A binder for this site on 8-oxo-dGTP diphosphatase from Planctomycetota faced a mixed chemical problem. Clustered glutamates shared the surface with basic side chains, aromatic rings and small hydrophobic patches, so a charge that suited one neighbor could repel the next.

Target sequence: MSLPDLSRVTRVAVAIVEADGAYLVGVRGPDGPLPGYHEFPGGKLNHDERPNDGAVRECLEETGLDVLPVERVYECTHDYPHGRVELTFVLCRPAVAGRPAALGRFEWRLRRELGELKFPEANAPVVALLQSRP

The starting design, a 70-residue minibinder: SRRRRRRRALRSLLSEFLRQNPVYDPAAFYDFAKAARAAARSASSSSSSSSAADFDDDDILYFIALSKPQ

Predicted structure:
């Protein structure tokens, strides 16, 4: 029986960028694995990097948007035989008013639309939380 | 960018893994990706300088955490 290797912990920050009841999400193209799946911008934290700082940094790199962190809305862990992944979901807002245009495959989707989109399993609790907001 | 290249490499390896393994097992994919990286590094060291495997173990863990469908 394999036990998780807790000596290896990968810390990840995910940016949940909200503006005027919409969220910034990316969509995978038809030619790769998980075609049509949606994702939030995010990535691995640097050593000793705070989740808020990592979410802002990864959002800028992925989408071109400057954002301000508001709060950490969800945290979870996933254990694998090879190590643990710690995810921190950071609610952010654009530094400028409105819904600025994002780079690449990222687009603004209304809160109520999120339930119609396919997300990786790790994102499902956050999507449910976002949809339960007034 | 190196992040896009890493992501593309891991997505390509997952597609290859799934052609050989009809059931997705994240732990098995992790080992598959490590073996593919080792093979690519060995080939690069012995002849040409083609690098398609610049992801580390943390990149694999991050990838499998966000690649499991609901």
């Amino acid at each position: 029986m394999s036990l998780p290797d807790l000596s290896r912990v990968t810390r990840v920050a995910v940016a949940i960028v909200e503006a005027d009841g919409a969220y910034l999400v990316g969509v995978r193209g038809p030619d790769g694995p998980l075609p049509g799946y949606h994702e939030f911008p995010g990535g691995k934290l640097n050593h000793d990097e705070r989740p808020n700082d990592g979410a802002v940094r990864e959002c800028l790199e992925e989408t071109g948007l400057d954002v301000l962190p508001v709060e950490r809305v969800y945290e979870c862990t996933h254990d694998y035989p090879h190590g643990r992944v710690e995810l921190t979901f950071v609610l952010c807002r654009p530094a400028v008013a409105g819904r600025p245009a994002a780079l690449g495959r990222f687009e603004w989707r209304l809160r109520r639309e999120l339930g119609e989109l396919k997300f990786p399993e790790a994102n499902a609790p956050v999507v449910a939380l976002l949809q339960s907001r007034p | 960018s190196r992040r896009r290249r890493r992501r593309r490499a891991l997505r390509s390896l997952l597609s290859e893994f799934l052609r050989q393994n009809p059931v997705y097992d994240p732990a098995a994919f992790y080992d598959f990706a490590k073996a593919a990286r080792a093979a690519a590094r060995s080939a690069s060291s012995s002849s040409s300088s083609s690098s398609a495997a610049d992801f580390d173990d943390d990149d694999i863990l991050y990838f499998i955490a966000l690649s499991k469908p609901q």

All structures and outcomes here were computational predictions of the interface, not measurements. Every mutation was made in the binder and compared with the current lead, the best design up to that point.

## Round 1: S67->D

S67, on the binder's third helix, only grazed target R28 and L34. With S67->D, predicted binding diminished. The aspartate formed a salt bridge with target R28 but also sat near target E39, where repulsion may have outweighed the gain. The start remained the lead.

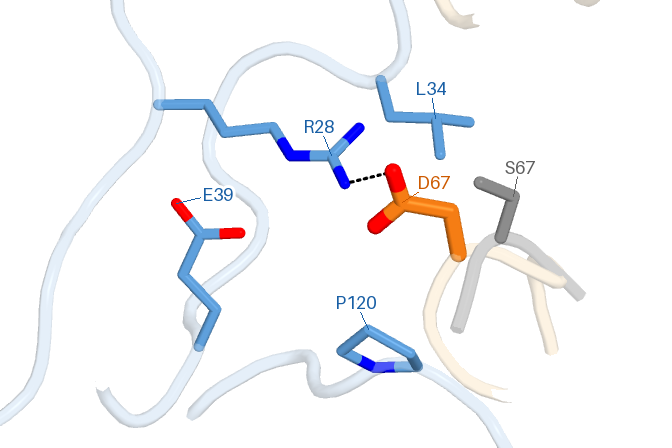
S67->D near target R28, L34, E39 and P120, with the old side chain gray, the new one orange and target residues blue. Throughout, dashed lines are the polar contacts of just the one model drawn; a bond that most other predictions lack is treated as absent in the text.

## Round 2: D57->Y and D59->Q

These third-helix aspartates formed salt bridges with target R8 and K44, respectively. The model said that D57->Y with D59->Q greatly weakened the interface. No reliable pose emerged, and the pair was dropped. Losing two charge partners was a plausible cause, though their shares could not be separated.

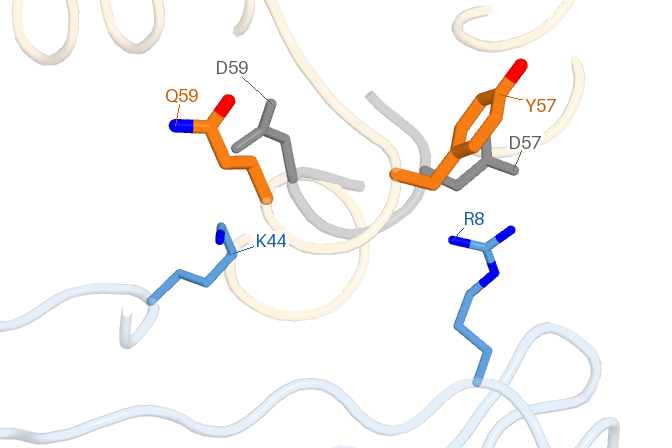
D57->Y and D59->Q with target R8 and K44.

## Round 3: Y30->I

Y30, on the second helix, rested against target H82. With Y30->I, binding was likely to be poorer, and the tyrosine stayed. The model could not place this variant with confidence. A branched side chain may have been a poor substitute for a flat ring beside histidine.

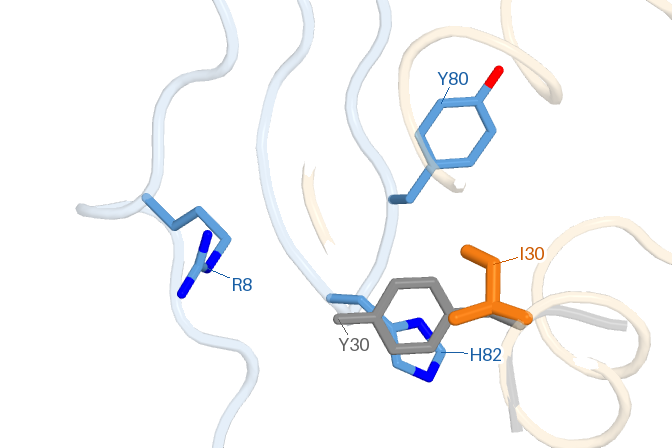
Y30->I with target R8, Y80 and H82.

## Round 4: S15->K

S15, on the first helix, just brushed target P33. The S15->K variant was predicted to bind about as well. Lysine reached the backbone of target D31, but that hydrogen bond apparently added little, and the lead was unchanged.

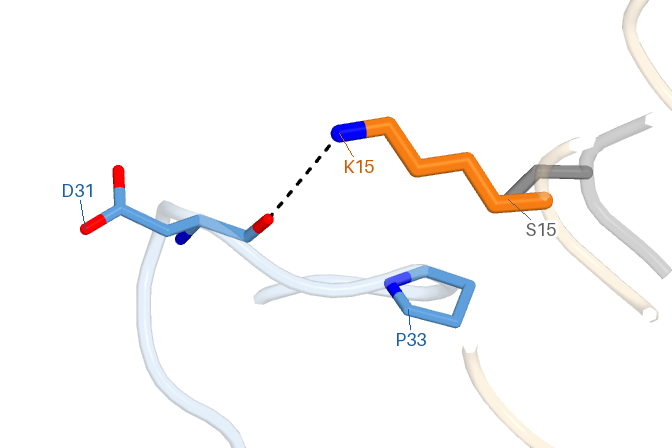
S15->K beside target D31 and P33.

## Round 5: R3->L

R3, early in the first helix, formed salt bridges with target E58, E61 and E62. After R3->L, computed binding held. Leucine hardly reached those glutamates, suggesting that the bridges brought little net benefit, perhaps because they cost a long side chain its freedom and its water. Leucine was not adopted.

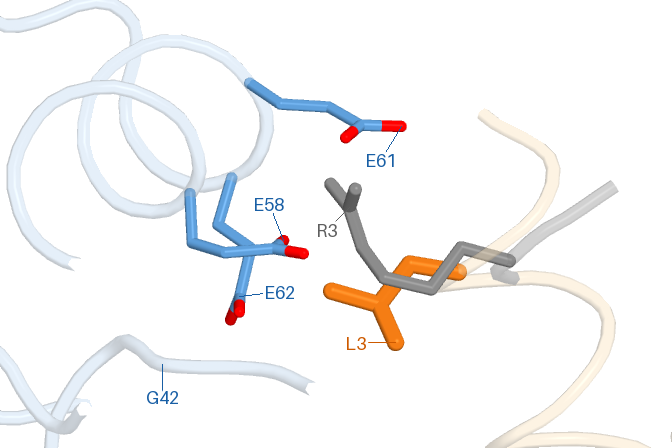
R3->L with target G42, E58, E61 and E62.

## Round 6: R7->H and I64->W

Binder R7 paired with target E62, while I64, on the third helix, lay against target Y80. With R7->H and I64->W, predicted binding fell sharply and no trustworthy pose remained. Histidine's weaker charge, tryptophan's bulk or both could have been responsible. Neither was kept.

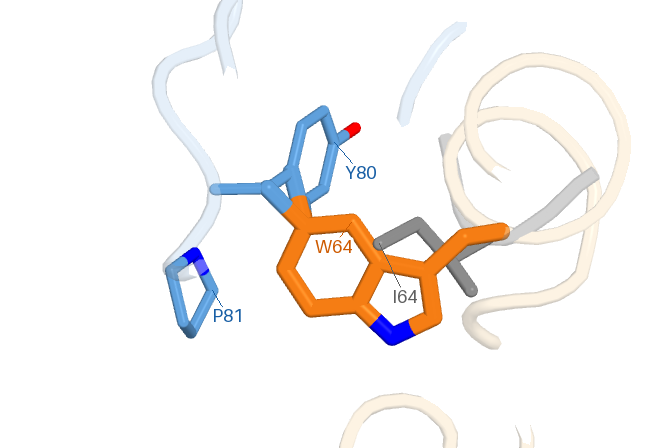
I64->W beside target Y80 and P81.

## Round 7: R3->S

R3 still bridged the three target glutamates in the lead. The model said that R3->S strengthened the interface, making this the current lead. Serine hydrogen-bonded to target E58 and E61, and binder S1 settled against E61, although binder D58 and Y62 lost their packing on target K44. Since leucine had merely matched arginine, a short polar group seemed the better fit.

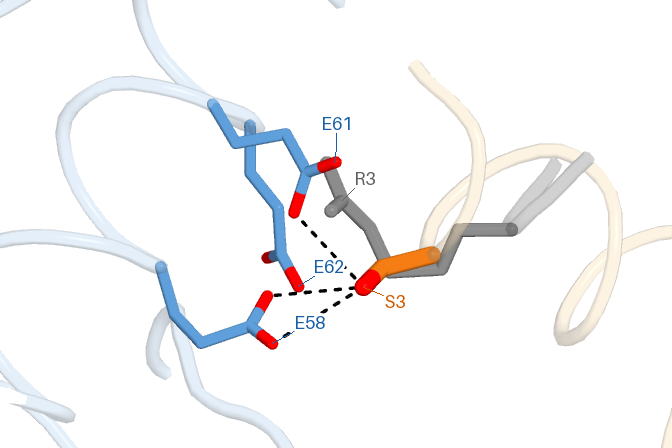
R3->S facing target E58, E61 and E62.

## Round 8: K68->Q

K68, in the binder's tail, met target E121 through packing, a salt bridge and a backbone-to-backbone hydrogen bond. With K68->Q, binding was likely to be better, and the mutation joined the lead. Glutamine kept the backbone bond, and binder L66 gained contact with target L87. The charge appeared dispensable, though the contacts did not clearly explain the improvement.

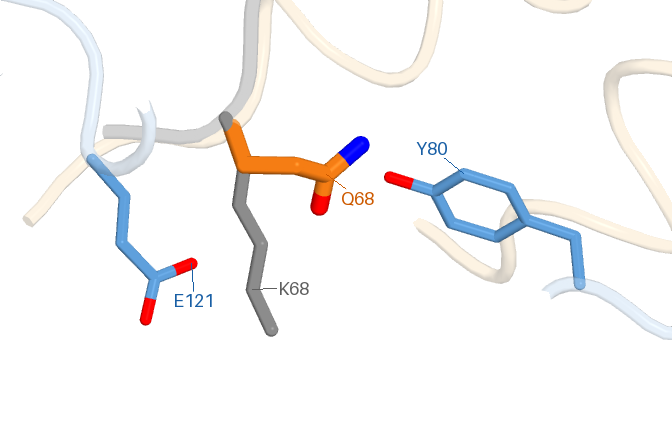
K68->Q with target Y80 and E121.

## Round 9: R7->K and Y62->A

Binder R7 formed a salt bridge with target E62. Y62, on the third helix, lay against target V12 and G43 and hydrogen-bonded to the backbone of G42. The variant carrying R7->K and Y62->A was predicted to bind better and became the current lead.

Lysine kept the bridge and took over hydrogen bonding to target G42. Alanine touched target K44, binder L66 shifted from target L87 to V12, and binder Y24 met target L34. Removing the ring may have made room for this rearrangement, but neither mutation was tested alone.

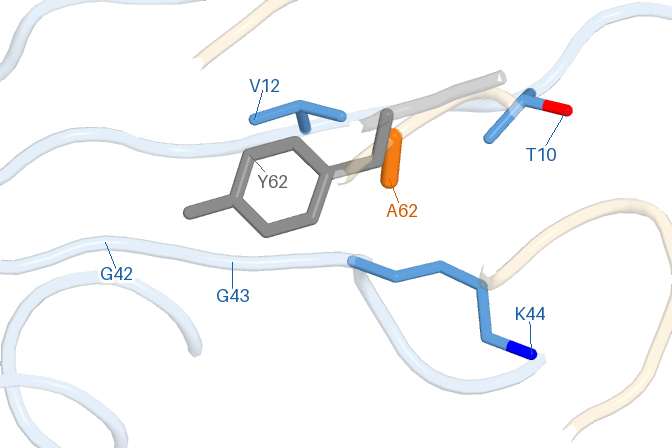
Y62->A among target T10, V12, G42, G43 and K44.

## Round 10: A62->Y and I64->L

Binder A62 touched target K44, and I64 sat against target Y80. After A62->Y and I64->L, computed binding worsened greatly, so the lead stood. Tyrosine regained its old contacts and leucine still met Y80, but the binder's Y24 lost target L34 and its D58 lost target K44. The restored bulk or the altered shape at 64 may have unsettled the fit.

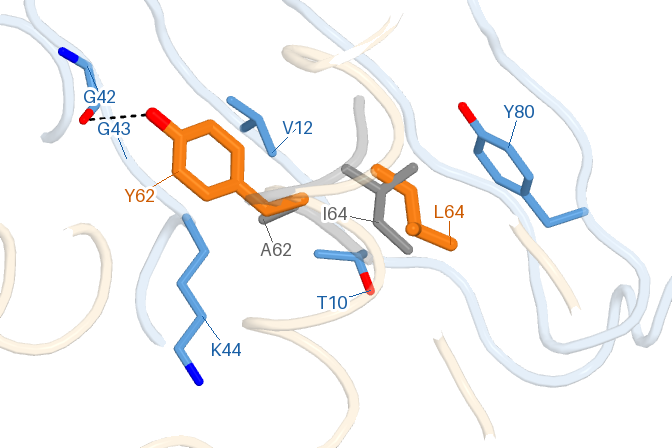
A62->Y and I64->L with target V12, G42, G43, K44 and Y80.

## Round 11: L14->Y and S15->G

On the first helix, L14 leaned on target P33, and S15 skimmed target G32 and P33. With L14->Y and S15->G, predicted binding was preserved. Tyrosine covered both target residues, glycine made no lasting contact, and binder R11 lost its salt bridge to target E39. Gains and losses may have cancelled, and the pair was left behind.

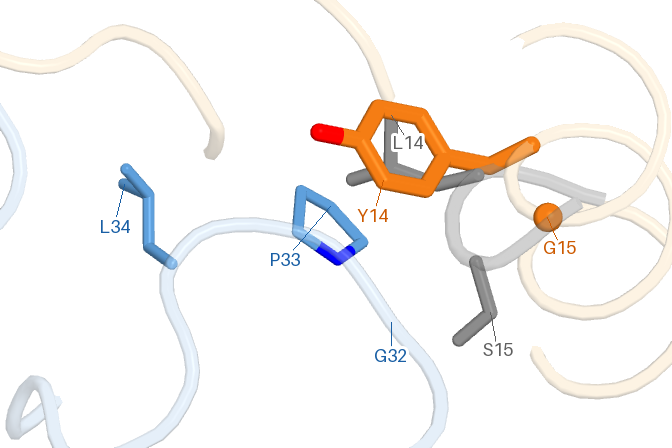
L14->Y and S15->G beside target G32, P33 and L34.

## Round 12: Y30->F and L66->P

Binder Y30 lay against target H82, and L66, late in the third helix, against target V12. The model said that Y30->F with L66->P severely weakened the interface, and both were discarded. Phenylalanine still met H82, whereas proline left V12 and scarcely reached target P120 and A122. Proline, which also disrupts helices, was the likelier cause, though this was not isolated.

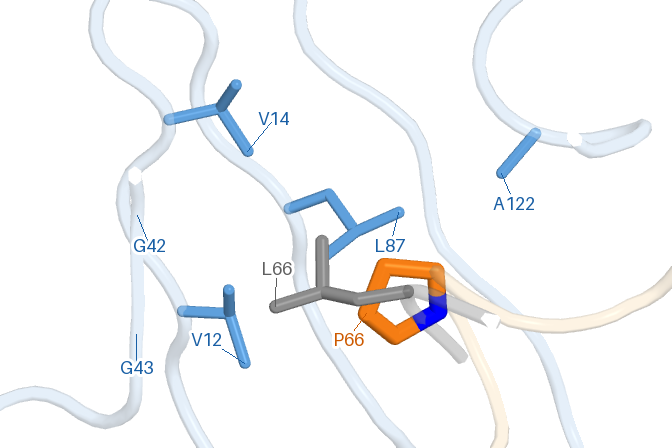
L66->P with target V12, V14, L87 and A122.

## Round 13: A27->H and Q68->H

A27, on the second helix, lightly touched target P81 and H82, while Q68 hydrogen-bonded to target E121. With A27->H and Q68->H, binding was likely to be comparable, and the lead did not change. Binder H27 packed against target H82, and binder H68 kept only the backbone bond to E121. That bond had survived three different side chains, suggesting it was the main contribution of position 68.

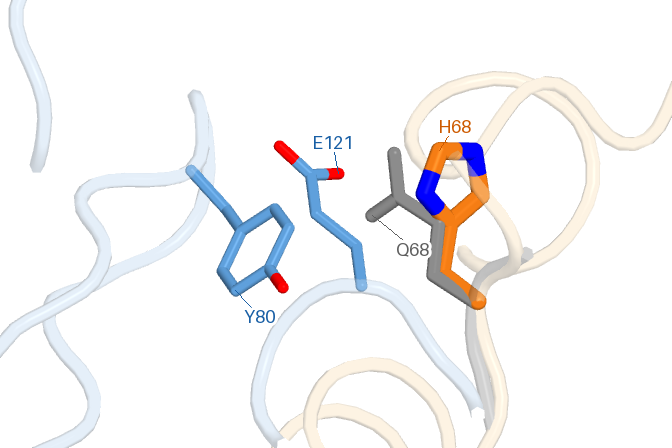
Q68->H with target Y80 and E121.

## Round 14: L66->N

Binder L66 made a hydrophobic contact with target V12. The L66->N variant was predicted to bind worse and was set aside. Its backbone hydrogen-bonded to target R28, but the V12 contact disappeared, as did binder Y24's contact with target L34 and binder A62's with target K44. As with proline, the result suggested that this position needed to reach the nonpolar patch.

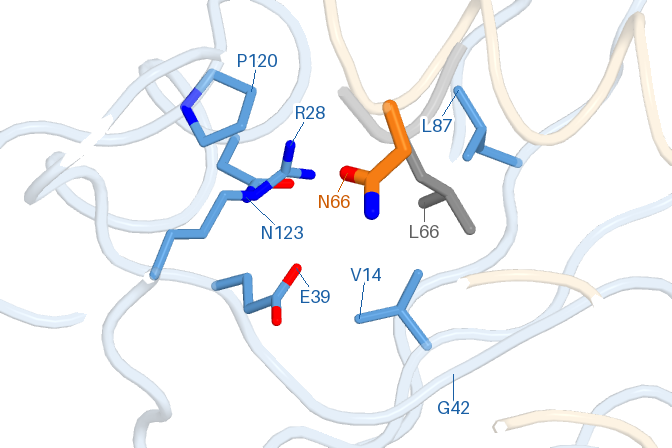
L66->N among target V14, R28, E39 and L87.

## Round 15: D58->V

D58, on the third helix, hydrogen-bonded to target T10 and packed against T10 and K44. After D58->V, computed binding held. Valine kept both packing contacts without the hydrogen bond, so filling the space apparently mattered more than polarity. The lead retained aspartate.

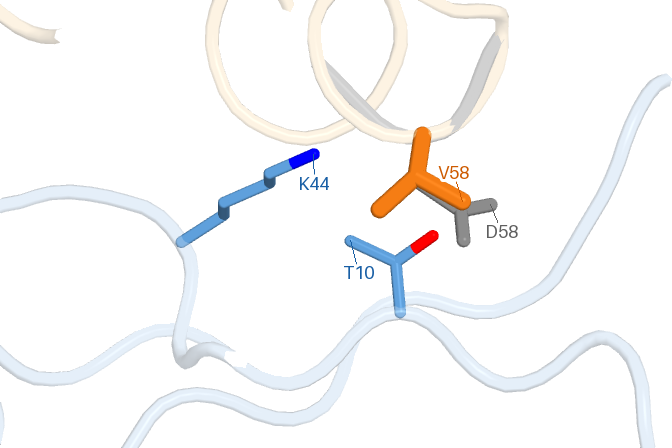
D58->V with target T10 and K44.

## Round 16: R4->K

R4, on the first helix, lay along target E61 and hydrogen-bonded to the backbone of target E62. With R4->K, predicted binding was preserved. Lysine lost that bond but packed against both glutamates, so either long, positive side chain seemed acceptable. Arginine stayed.

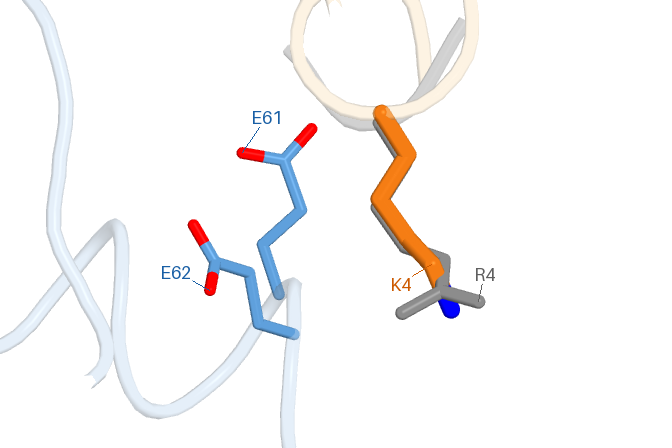
R4->K beside target E61 and E62.

## Round 17: S67->N

Binder S67 made only glancing contact with target R28, L34 and P120. The model said that S67->N left the interface about as strong, and the mutation was not taken up. Asparagine hydrogen-bonded to R28. Its similarity in size to aspartate supported the idea that charge had caused the loss in round 1, although the lead had since changed.

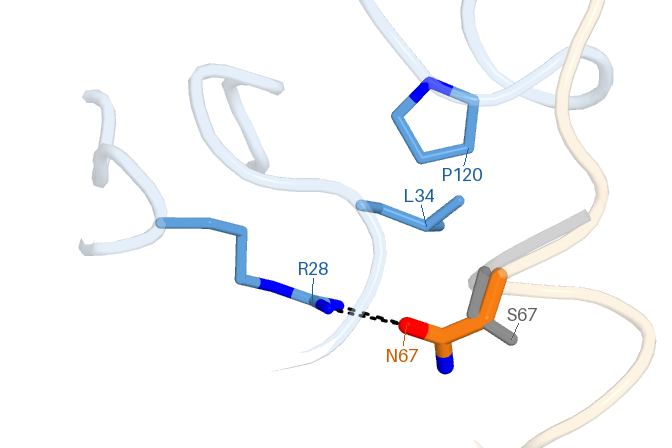
S67->N with target R28, L34 and P120.

## Round 18: D31->E

The binder's D31, on the second helix, hydrogen-bonded to target H82. With D31->E, binding was likely to be comparable. Glutamate made the same bond, suggesting that the extra length was easily accommodated, and the lead kept aspartate.

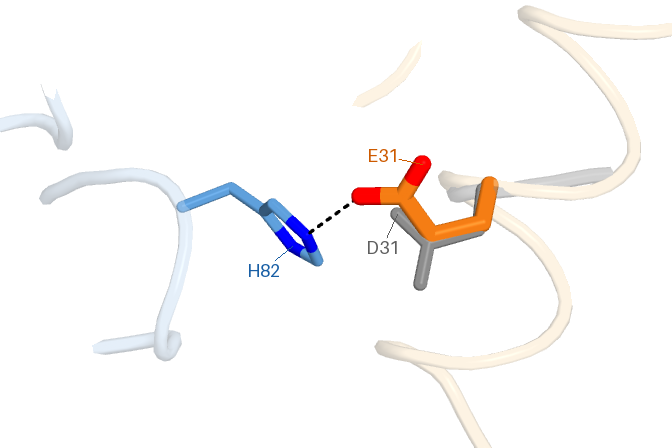
D31->E beside target H82.

## What this target wanted

The best design was the lead from round 9, carrying R3->S, R7->K, Y62->A and K68->Q. It had a confidently modelled interface and was predicted to bind far better than the start.

Final sequence: SRSRRRKRALRSLLSEFLRQNPVYDPAAFYDFAKAARAAARSASSSSSSSSAADFDDDDILAFIALSQPQ

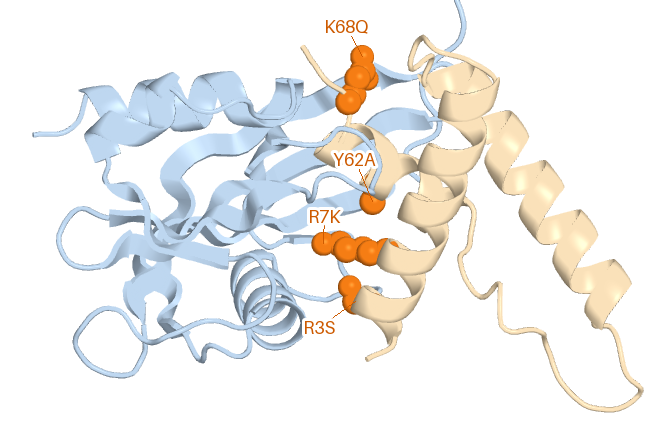
The final complex, with the target pale blue, the binder pale orange and side chains that differ from the start as orange spheres.

Facing target E58, E61 and E62, the predictions favored a small polar residue at binder position 3 and accepted arginine or lysine at 4. Lysine at 7 was favored together with alanine at 62, leaving binder L66 against target V12. In the tail, neutral glutamine beat lysine at 68 while keeping the backbone bond to target E121.

Binder P26, L61, I64 and A65 supplied nonpolar contact with target Y80, while Y30 and D31 met target H82, and D56 and D59 paired with target K44. Of these, only the ring at 30 and the acid's length at 31 were probed singly: the ring seemed important and the length flexible. Positions 15 and 58 also tolerated substitution.

The predictions argued against aspartate at 67 near target E39, asparagine at 66 and isoleucine at 30. Proline at 66, replacing I64, restoring Y62 and removing the acids at 57 and 59 all deserved caution, though each fared badly only as part of a pair. Overall, the models favored compact side chains and preserved hydrophobic packing over simply adding salt bridges.